Substitutions in an antibody Fv against thioredoxin

A tryptophan stands immediately before the Cys-Gly-Asn-Cys motif of thioredoxin, the target here. The site runs from this loop into a helix rich in lysine and arginine and takes in neighbouring polar loops. All structures and binding effects below are computed, not measured.

Target sequence: MIVELKDDSLQQLISEEKNVVVQFSAGWCGNCRVMKPKFKKLASETENLKFVLVDAEKFPESRKMANVDNLPTFATFKNGELVNQVQTNKFELLKDLVNEVASN

Starting Fv: VH: EVQLVQSGAEVKKPGESLKISCKGSGYNFNAEYVGWVRQMPGKGLEWMGYIFPDDSDTRYSEKFKVQVTISADKSISTAYLQWSSLKASDTAMYYCARIPDYDSDDLESGVWGQGTLVTVSS VL: DIVMTQTPLSLSVTPGQPASISCRSSQSLVDRNGNSSLHWYLQKPGQSPQLLIYEVSNRLSGVPDRFSGSGSGTDFTLKISRVEAEDVGVYYCMQALKGIETFGQGTKVEIK

Predicted structure:
């Protein structure tokens, strides 16, 4: 349901899954810490979606799969392609992003 | 009711080890960050670090990262703060706290333990 | 780390009079959404700290409207329009933008 990426393999993961939601983060990022519990909460409540945590500093090739200018960035992928993204510390915006990709 | 309950006060000597605990109840403890805050006698508050018990993601303040170990046992919803060798300067009140959700005005986002007084003296 | 500096460190206030506490950060606290990640805590005597105001000016539920916060960037103010006996304690500003959160030194408010 939720995966913390352990190597720079996001591209392979999103090619193998129908619907993927990614949180791009880094250890120094305060808003990433605020959002991680919210991300995991949605992962526990949402079926047929793969939730992935990606360290955007450790995994530069995975970072390139979205437009990660600031952290946290949340991105959705469907059938291997980036669908949408948002940079936010607000739970409502994250929920909207997840619901968008889940509804298809 | 959301609670964080800490272990009792400790009186120790320099060089001794210590592990104090913080047990959560009334919410999904393992799925929320919990942190430790030091308050030296007559001084202000200092965040020491925090842990996400579900995956042990742990972050330390630069000041504290070699002085203490933060850990958790998710099977019993408990976080720990641990010293391998106490110093007199470790004398302080130590609070555990659920990391606030600044996205909400819900009082549950600001839950603190009652504090554990640690006294280290010769 | 972001250094938070409070002034004054101590206030002795006649009941019913206003109080004002200043907090300055060593760098801007504005996040990507334009909000300032500055929060105020109160630690009443013998108690654990409690969140009072979040994101500069938003009062937590149950906090009286005599408390107001203002400011932006690096300079922030907490005001109590009429200090009451229950307002006694130590007030801390805190940043949650970067790294581990950091508190100001605290401002002790007493009734004289």
């Amino acid at each position: 349901m939720i995966v913390e990426l352990k190597d720079d393999s996001l591209q392979q993961l999103i090619s193998e899954e129908k619907n993927v939601v990614v949180q791009f983060s880094a250890g120094w990022c305060g808003n990433c810490r605020v959002m991680k519990p919210k991300f995991k909460k949605l992962a526990s409540e949402t079926e047929n979606l793969k939730f992935v945590l990606v360290d955007a500093e450790k995994f530069p090739e995975s970072r390139k799969m979205a437009n990660v200018d600031n952290l946290p960035t949340f991105a959705t992928f469907k059938n291997g392609e980036l669908v949408n993204q948002v940079q936010t510390n607000k739970f409502e915006l994250l929920k909207d992003l997840v619901n968008e990709v889940a509804s298809n | 009711e959301v609670q964080l309950v800490q272990s009792g006060a400790e009186v120790k000597k320099p060089g001794e080890s210590l592990k104090i605990s913080c047990k959560g109840s009334g919410y999904n403890f393992n799925a929320e960050y919990v942190g430790w805050v030091r308050q030296m006698p007559g001084k202000g508050l200092e965040w020491m670090g925090y842990i996400f018990p579900d995956d042990s993601d742990t972050r330390y303040s630069e000041k504290f990262k070699v002085q203490v170990t933060i850990s958790a046992d998710k099977s019993i919803s408990t976080a720990y703060l641990q010293w391998s060798s106490l110093k007199a300067s470790d004398t302080a009140m130590y609070y555990c706290a659920r990391i606030p959700d600044y996205d909400s005005d819900d009082l549950e986002s600001g839950v603190w333990g009652q504090g554990t007084l640690v006294t280290v003296s010769s | 780390d972001i250094v938070m500096t409070q002034t004054p460190l101590s206030l002795s206030v006649t009941p019913g009079q206003p109080a004002s506490i200043s907090c300055r950060s060593s760098q801007s606290l504005v996040d990507r959404n334009g909000n300032s990640s500055l929060h105020w805590y109160l630690q009443k005597p013998g108690q654990s700290p409690q969140l009072l105001i979040y994101e500069v000016s938003n009062r937590l539920s149950g906090v009286p409207d005599r408390f107001s916060g203002s400011g932006s960037g690096t300079d922030f103010t907490l005001k109590i329009s009429r200090v009451e006996a229950e307002d006694v304690g130590v007030y801390y500003c805190m940043q949650a933008l970067k790294g581990i959160e950091t508190f100001g030194q605290g401002t002790k408010v007493e009734i004289k």

Antibody residues carry H: for the heavy chain or L: for the light chain, and target residues have no prefix. Numbering is sequential along each chain and follows no antibody scheme. Each mutant is made from, and compared with, the parent sequence, meaning the best design so far.

Could you tell me whether the H:p.Ile99Leu mutant loses or gains affinity relative to the parent sequence?

Prediction: It gains affinity. In CDR-H3, isoleucine and leucine alike only graze Arg33. Elsewhere, H:Asp105 comes close to the similarly charged Glu92, which would hardly be expected to help, so the contacts do not explain the gain. The substitution is carried forward.

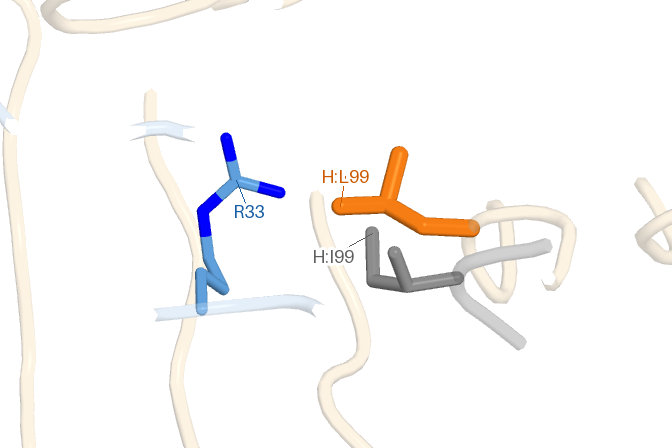
H:p.Ile99Leu beside Arg33, with the old side chain in gray, the new one in orange and the target residue in blue. Each close-up shows one of several predicted models, with close polar atoms joined by dashes; some don't hold up in repeat predictions, and the text doesn't count them.

Does L:p.Glu55His give this Fv better affinity than the parent sequence has?

Prediction: No, poorer affinity. The CDR-L2 glutamate forms a salt bridge with Lys90, whereas histidine finds no lasting partner. H:Asp103 also loses its salt bridge to Lys38, and L:Leu97 its backbone hydrogen bond to Gly30. New hydrogen bonds to Asn89 from H:Asp103 and L:Asn33, and the separation of H:Asp105 from Glu92, apparently cannot compensate. Glutamate stays.

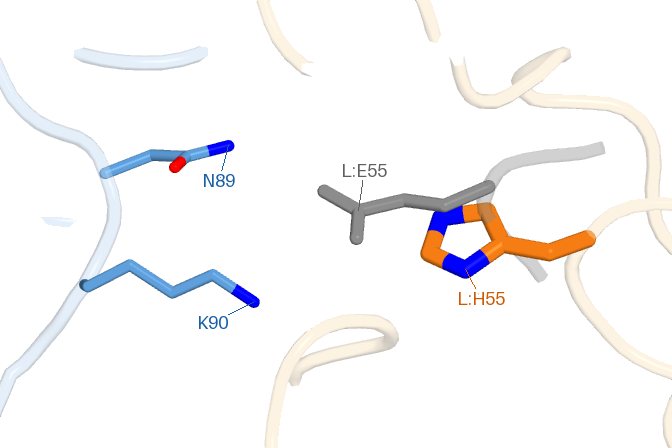
L:p.Glu55His with the target's Asn89 and Lys90.

Is binding increased, decreased or unchanged by H:p.Asp55Tyr?

Prediction: Greatly decreased. In CDR-H2, the aspartate pairs with Lys36 and Lys40, despite lying near Glu4. The mutant cannot be placed reliably on the target, so its contacts are unknown. A bulky neutral ring is probably a poor replacement for a compact acid beside these lysines. Aspartate is retained.

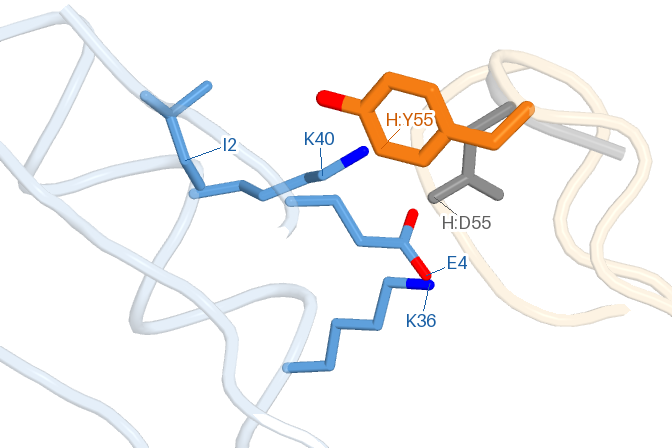
H:p.Asp55Tyr laid onto the parent's pose, with Ile2, Glu4, Lys36 and Lys40.

How would you characterise the impact of L:p.Lys98Tyr on the bound state?

Prediction: The bound state is stabilised. Both side chains rest against Trp28 from CDR-L3. Tyrosine plausibly offers the indole a broader surface than lysine does, and it removes a positive charge facing a basic site. Although L:Arg32 loses a hydrogen bond to Gln87, the mutant becomes the parent sequence.

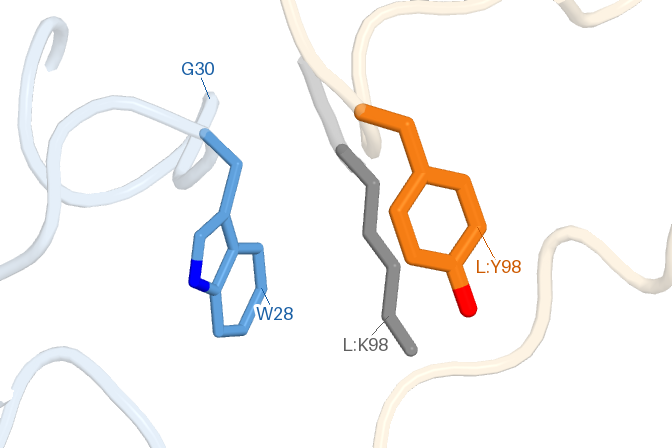
L:p.Lys98Tyr with the target's Trp28 and Gly30.

What binding outcome is expected from L:p.Ala96Tyr?

Prediction: Likely comparable to the parent sequence. Alanine at this CDR-L3 position only brushes Gly30 and Asn31, and the much larger tyrosine does no more. The ring seems to be accommodated without finding anything useful to hold. Alanine stays.

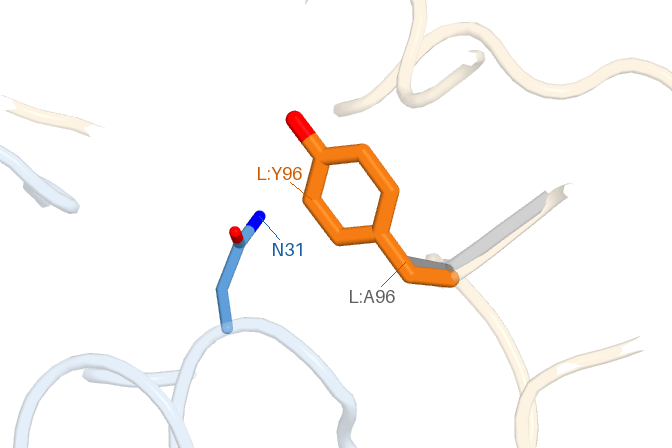
L:p.Ala96Tyr beside the target's Asn31.

Does the L:p.Ser37Arg mutant lose or gain affinity?

Prediction: It loses a great deal of affinity. The CDR-L1 serine makes faint contact with Asn31, and arginine adds only an equally faint one with Asn89. Meanwhile, L:Glu55 loses its hydrogen bond to Asn89 and L:Tyr98 its packing against Trp28. The long, positive side chain may unsettle the surrounding interface, and it is not kept.

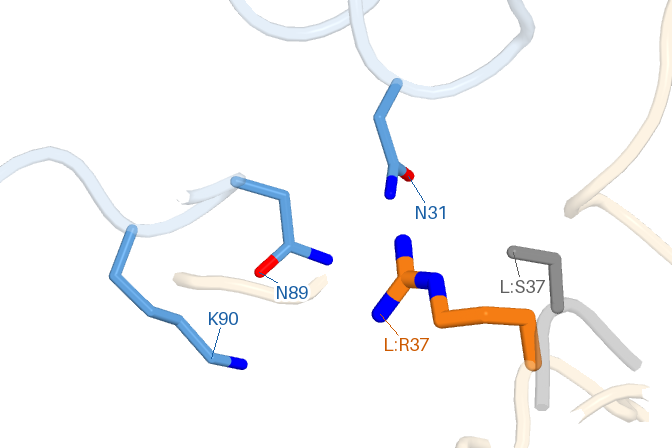
L:p.Ser37Arg with the target's Asn31, Asn89 and Lys90.

Would L:p.Glu101Trp give better affinity than the parent sequence has?

Prediction: No, much poorer affinity. This CDR-L3 glutamate makes a salt bridge with Arg33, and with tryptophan no dependable bound arrangement emerges. An indole can stack against arginine in principle, but here the missing charge, the added bulk or both seem to outweigh that possibility. Glutamate is retained.

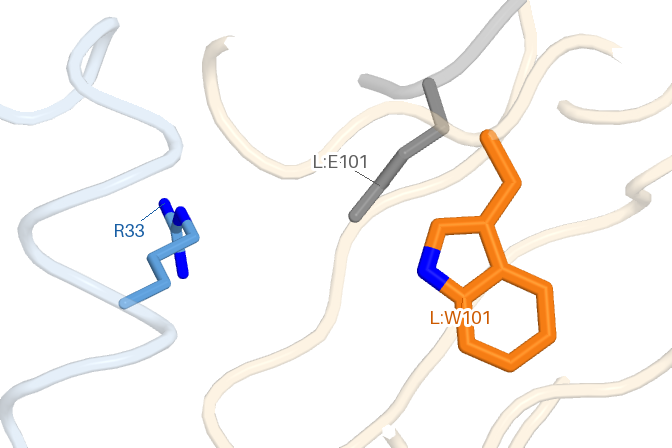
L:p.Glu101Trp beside the target's Arg33.

Would you classify binding after H:p.Tyr33Arg as increased, decreased or unchanged?

Prediction: Sharply decreased. The CDR-H1 tyrosine lies against Arg33, Lys36 and Pro37 on the target helix, while the mutant's position on the target is uncertain. The likely trouble is that arginine removes an aromatic packing surface and brings positive charge to an already positive patch. Tyrosine stays.

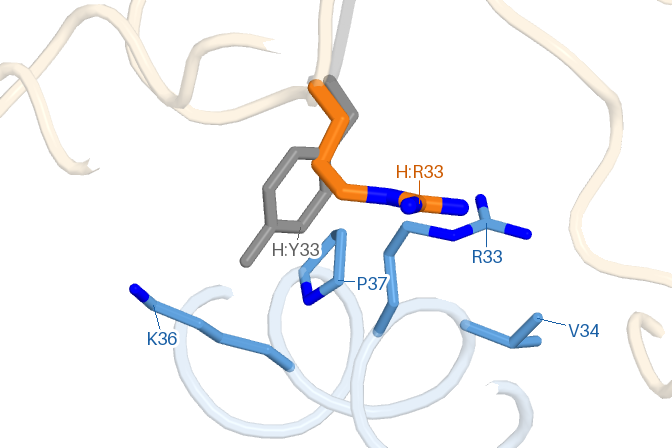
H:p.Tyr33Arg laid onto the parent's pose, with the target's Arg33, Val34, Lys36 and Pro37.

What does L:p.Tyr98Ala do to the bound state?

Prediction: The bound state is strongly destabilised. Where tyrosine packs against Trp28, alanine scarcely reaches Trp28 or Gly30, and L:Glu55 also lets go of Asn89 and Lys90. Taken with the lysine comparison, this suggests that the position needs enough side chain to cover the tryptophan, with a ring serving better than a flexible chain. Tyrosine is kept.

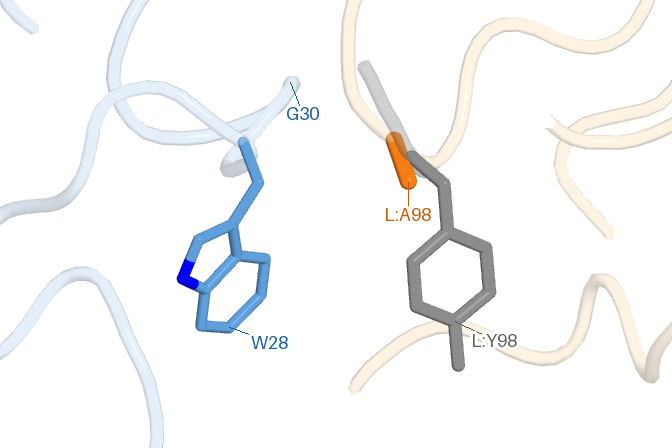
L:p.Tyr98Ala with the target's Trp28 and Gly30.

How is binding expected to fare with H:p.Phe52Trp?

Prediction: Likely severely impaired relative to the parent sequence. The CDR-H2 phenylalanine nestles against Lys36, Pro37 and Lys40. Tryptophan preserves aromatic character, yet yields no trustworthy model of the complex. The larger ring may simply not fit against this stretch of helix. Phenylalanine remains.

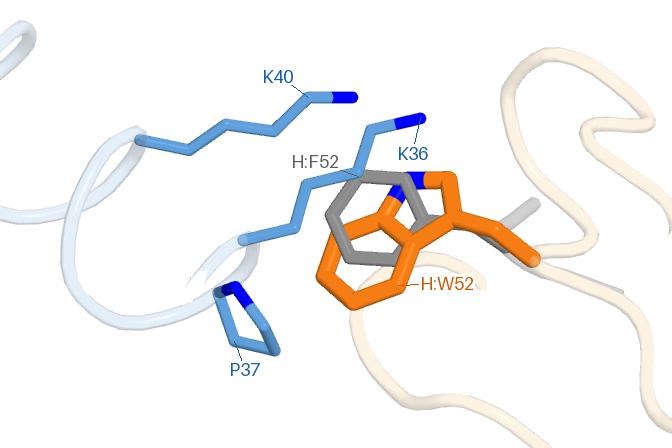
H:p.Phe52Trp with the target's Lys36, Pro37 and Lys40.

Can you say whether the H:p.Asp103Gln mutant loses or gains affinity?

Prediction: It loses affinity. From CDR-H3, aspartate forms a salt bridge with Lys38, leans on Lys90 and hydrogen-bonds to the Phe91 backbone. Glutamine trades these for packing against Asn89, to which L:Glu55 loses its hydrogen bond. The short acid appears better matched in both charge and reach, and it stays.

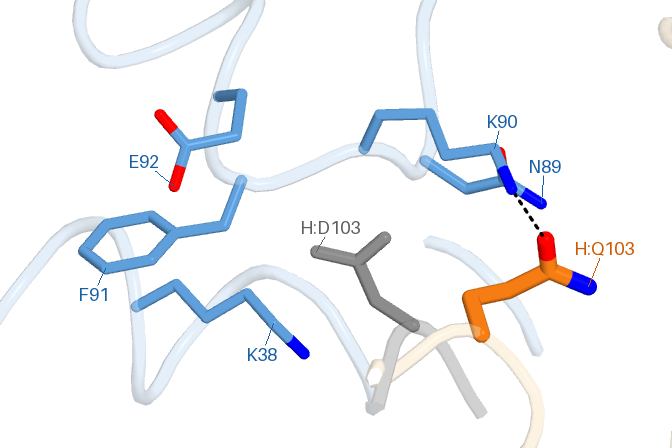
H:p.Asp103Gln with the target's Lys38, Asn89, Lys90, Phe91 and Glu92.

Does H:p.Arg59Lys improve on the affinity of the parent sequence?

Prediction: No, about equal affinity. The CDR-H2 arginine donates a hydrogen bond to the backbone of Gly27, which lysine merely skims. That bond seems to contribute little, at least when the positive charge is preserved. The parent sequence is unchanged.

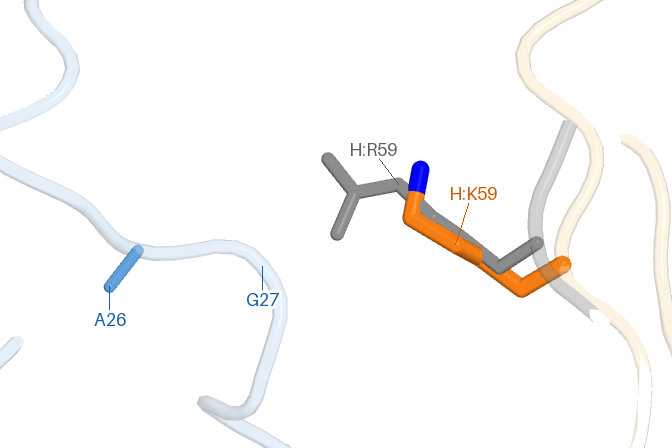
H:p.Arg59Lys with the target's Ala26 and Gly27.

Does L:p.Asp31Leu leave binding increased, decreased or unchanged?

Prediction: Essentially unchanged. In the parent sequence, this CDR-L1 aspartate has only marginal contact with Asn31, and leucine is just as loosely associated with Asn31 and Asn89. Removing this acid probably costs little because it has no salt bridge to the target to lose. The substitution is not adopted.

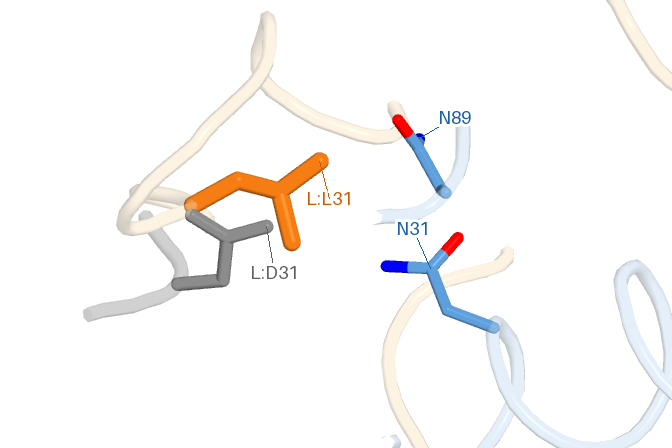
L:p.Asp31Leu with the target's Asn31 and Asn89.

How does L:p.Glu101Tyr affect the bound state?

Prediction: The bound state is greatly destabilised. Tyrosine cannot reproduce the glutamate's salt bridge with Arg33, and the mutant has no convincing placement on the target. Tryptophan behaves likewise, which points to a need for the charge, though neither substitution separates charge from size. Glutamate stays.

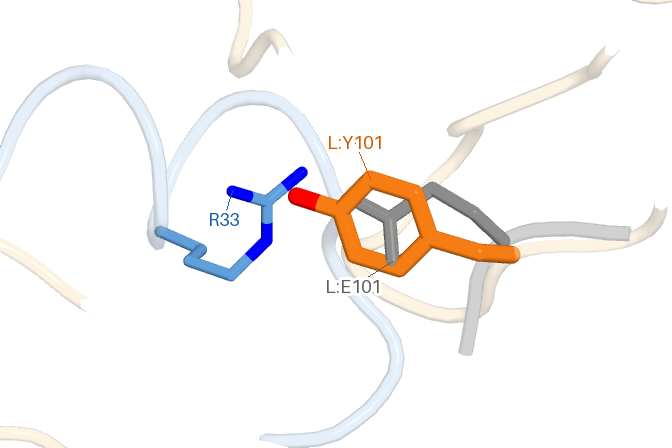
L:p.Glu101Tyr laid onto the parent's pose, beside the target's Arg33.

What is the expected binding outcome of L:p.Gly99Leu?

Prediction: Likely improved relative to the parent sequence. The CDR-L3 glycine shares a backbone-to-backbone hydrogen bond with Trp28. Leucine keeps that bond and adds packing against Trp28, Cys29, Gly30 and Arg33, which plausibly accounts for the gain. Elsewhere, H:Tyr33 stops packing against Lys36, and H:Asp55 is no longer close to Glu4. The substitution is carried forward.

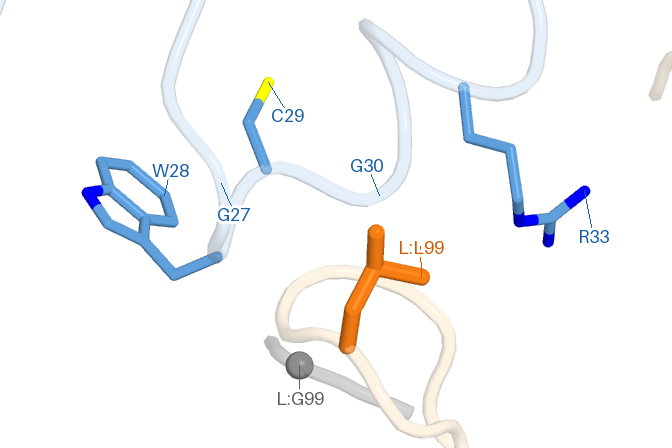
L:p.Gly99Leu with the target's Gly27, Trp28, Cys29, Gly30 and Arg33.

The best design overall is H:p.Ile99Leu + L:p.Lys98Tyr + L:p.Gly99Leu. It is predicted to bind far better than the starting Fv, and its interface is modelled with confidence.

Final Fv: VH: EVQLVQSGAEVKKPGESLKISCKGSGYNFNAEYVGWVRQMPGKGLEWMGYIFPDDSDTRYSEKFKVQVTISADKSISTAYLQWSSLKASDTAMYYCARLPDYDSDDLESGVWGQGTLVTVSS VL: DIVMTQTPLSLSVTPGQPASISCRSSQSLVDRNGNSSLHWYLQKPGQSPQLLIYEVSNRLSGVPDRFSGSGSGTDFTLKISRVEAEDVGVYYCMQALYLIETFGQGTKVEIK

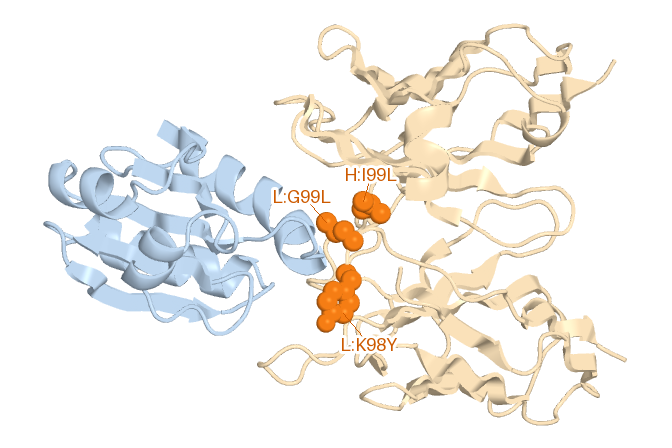
The whole final complex, with the target in pale blue, the Fv in pale orange and the side chains that differ from the start as orange spheres.

Against this target, the predictions favor close packing around the tryptophan loop and acids opposite the basic side chains. At the loop, they prefer aromatic L:Tyr98 against Trp28 and hydrophobic L:Leu99 across Trp28 to Gly30, supported by backbone hydrogen bonds from CDR-L3. Along the helix, H:Tyr33 and H:Phe52 supply rings around Pro37, while H:Tyr50 and H:Leu99 rest against Arg33 in the final model.

The favored charge pairs are L:Glu101 with Arg33, H:Asp55 with Lys36 and Lys40, and L:Glu55 with Lys90. A short acid is also preferred at H:Asp103, which finishes bonded to the Phe91 backbone. H:Asp54, H:Asp57 and H:Asp101 add modelled salt bridges, though no mutant tests them.

The predictions tolerate the substitutions tried at L:Asp31, L:Ala96 and H:Arg59. They argue against neutralising the paired acids, putting arginine in place of H:Tyr33 or L:Ser37, enlarging H:Phe52 to tryptophan, or trimming away the ring that covers Trp28.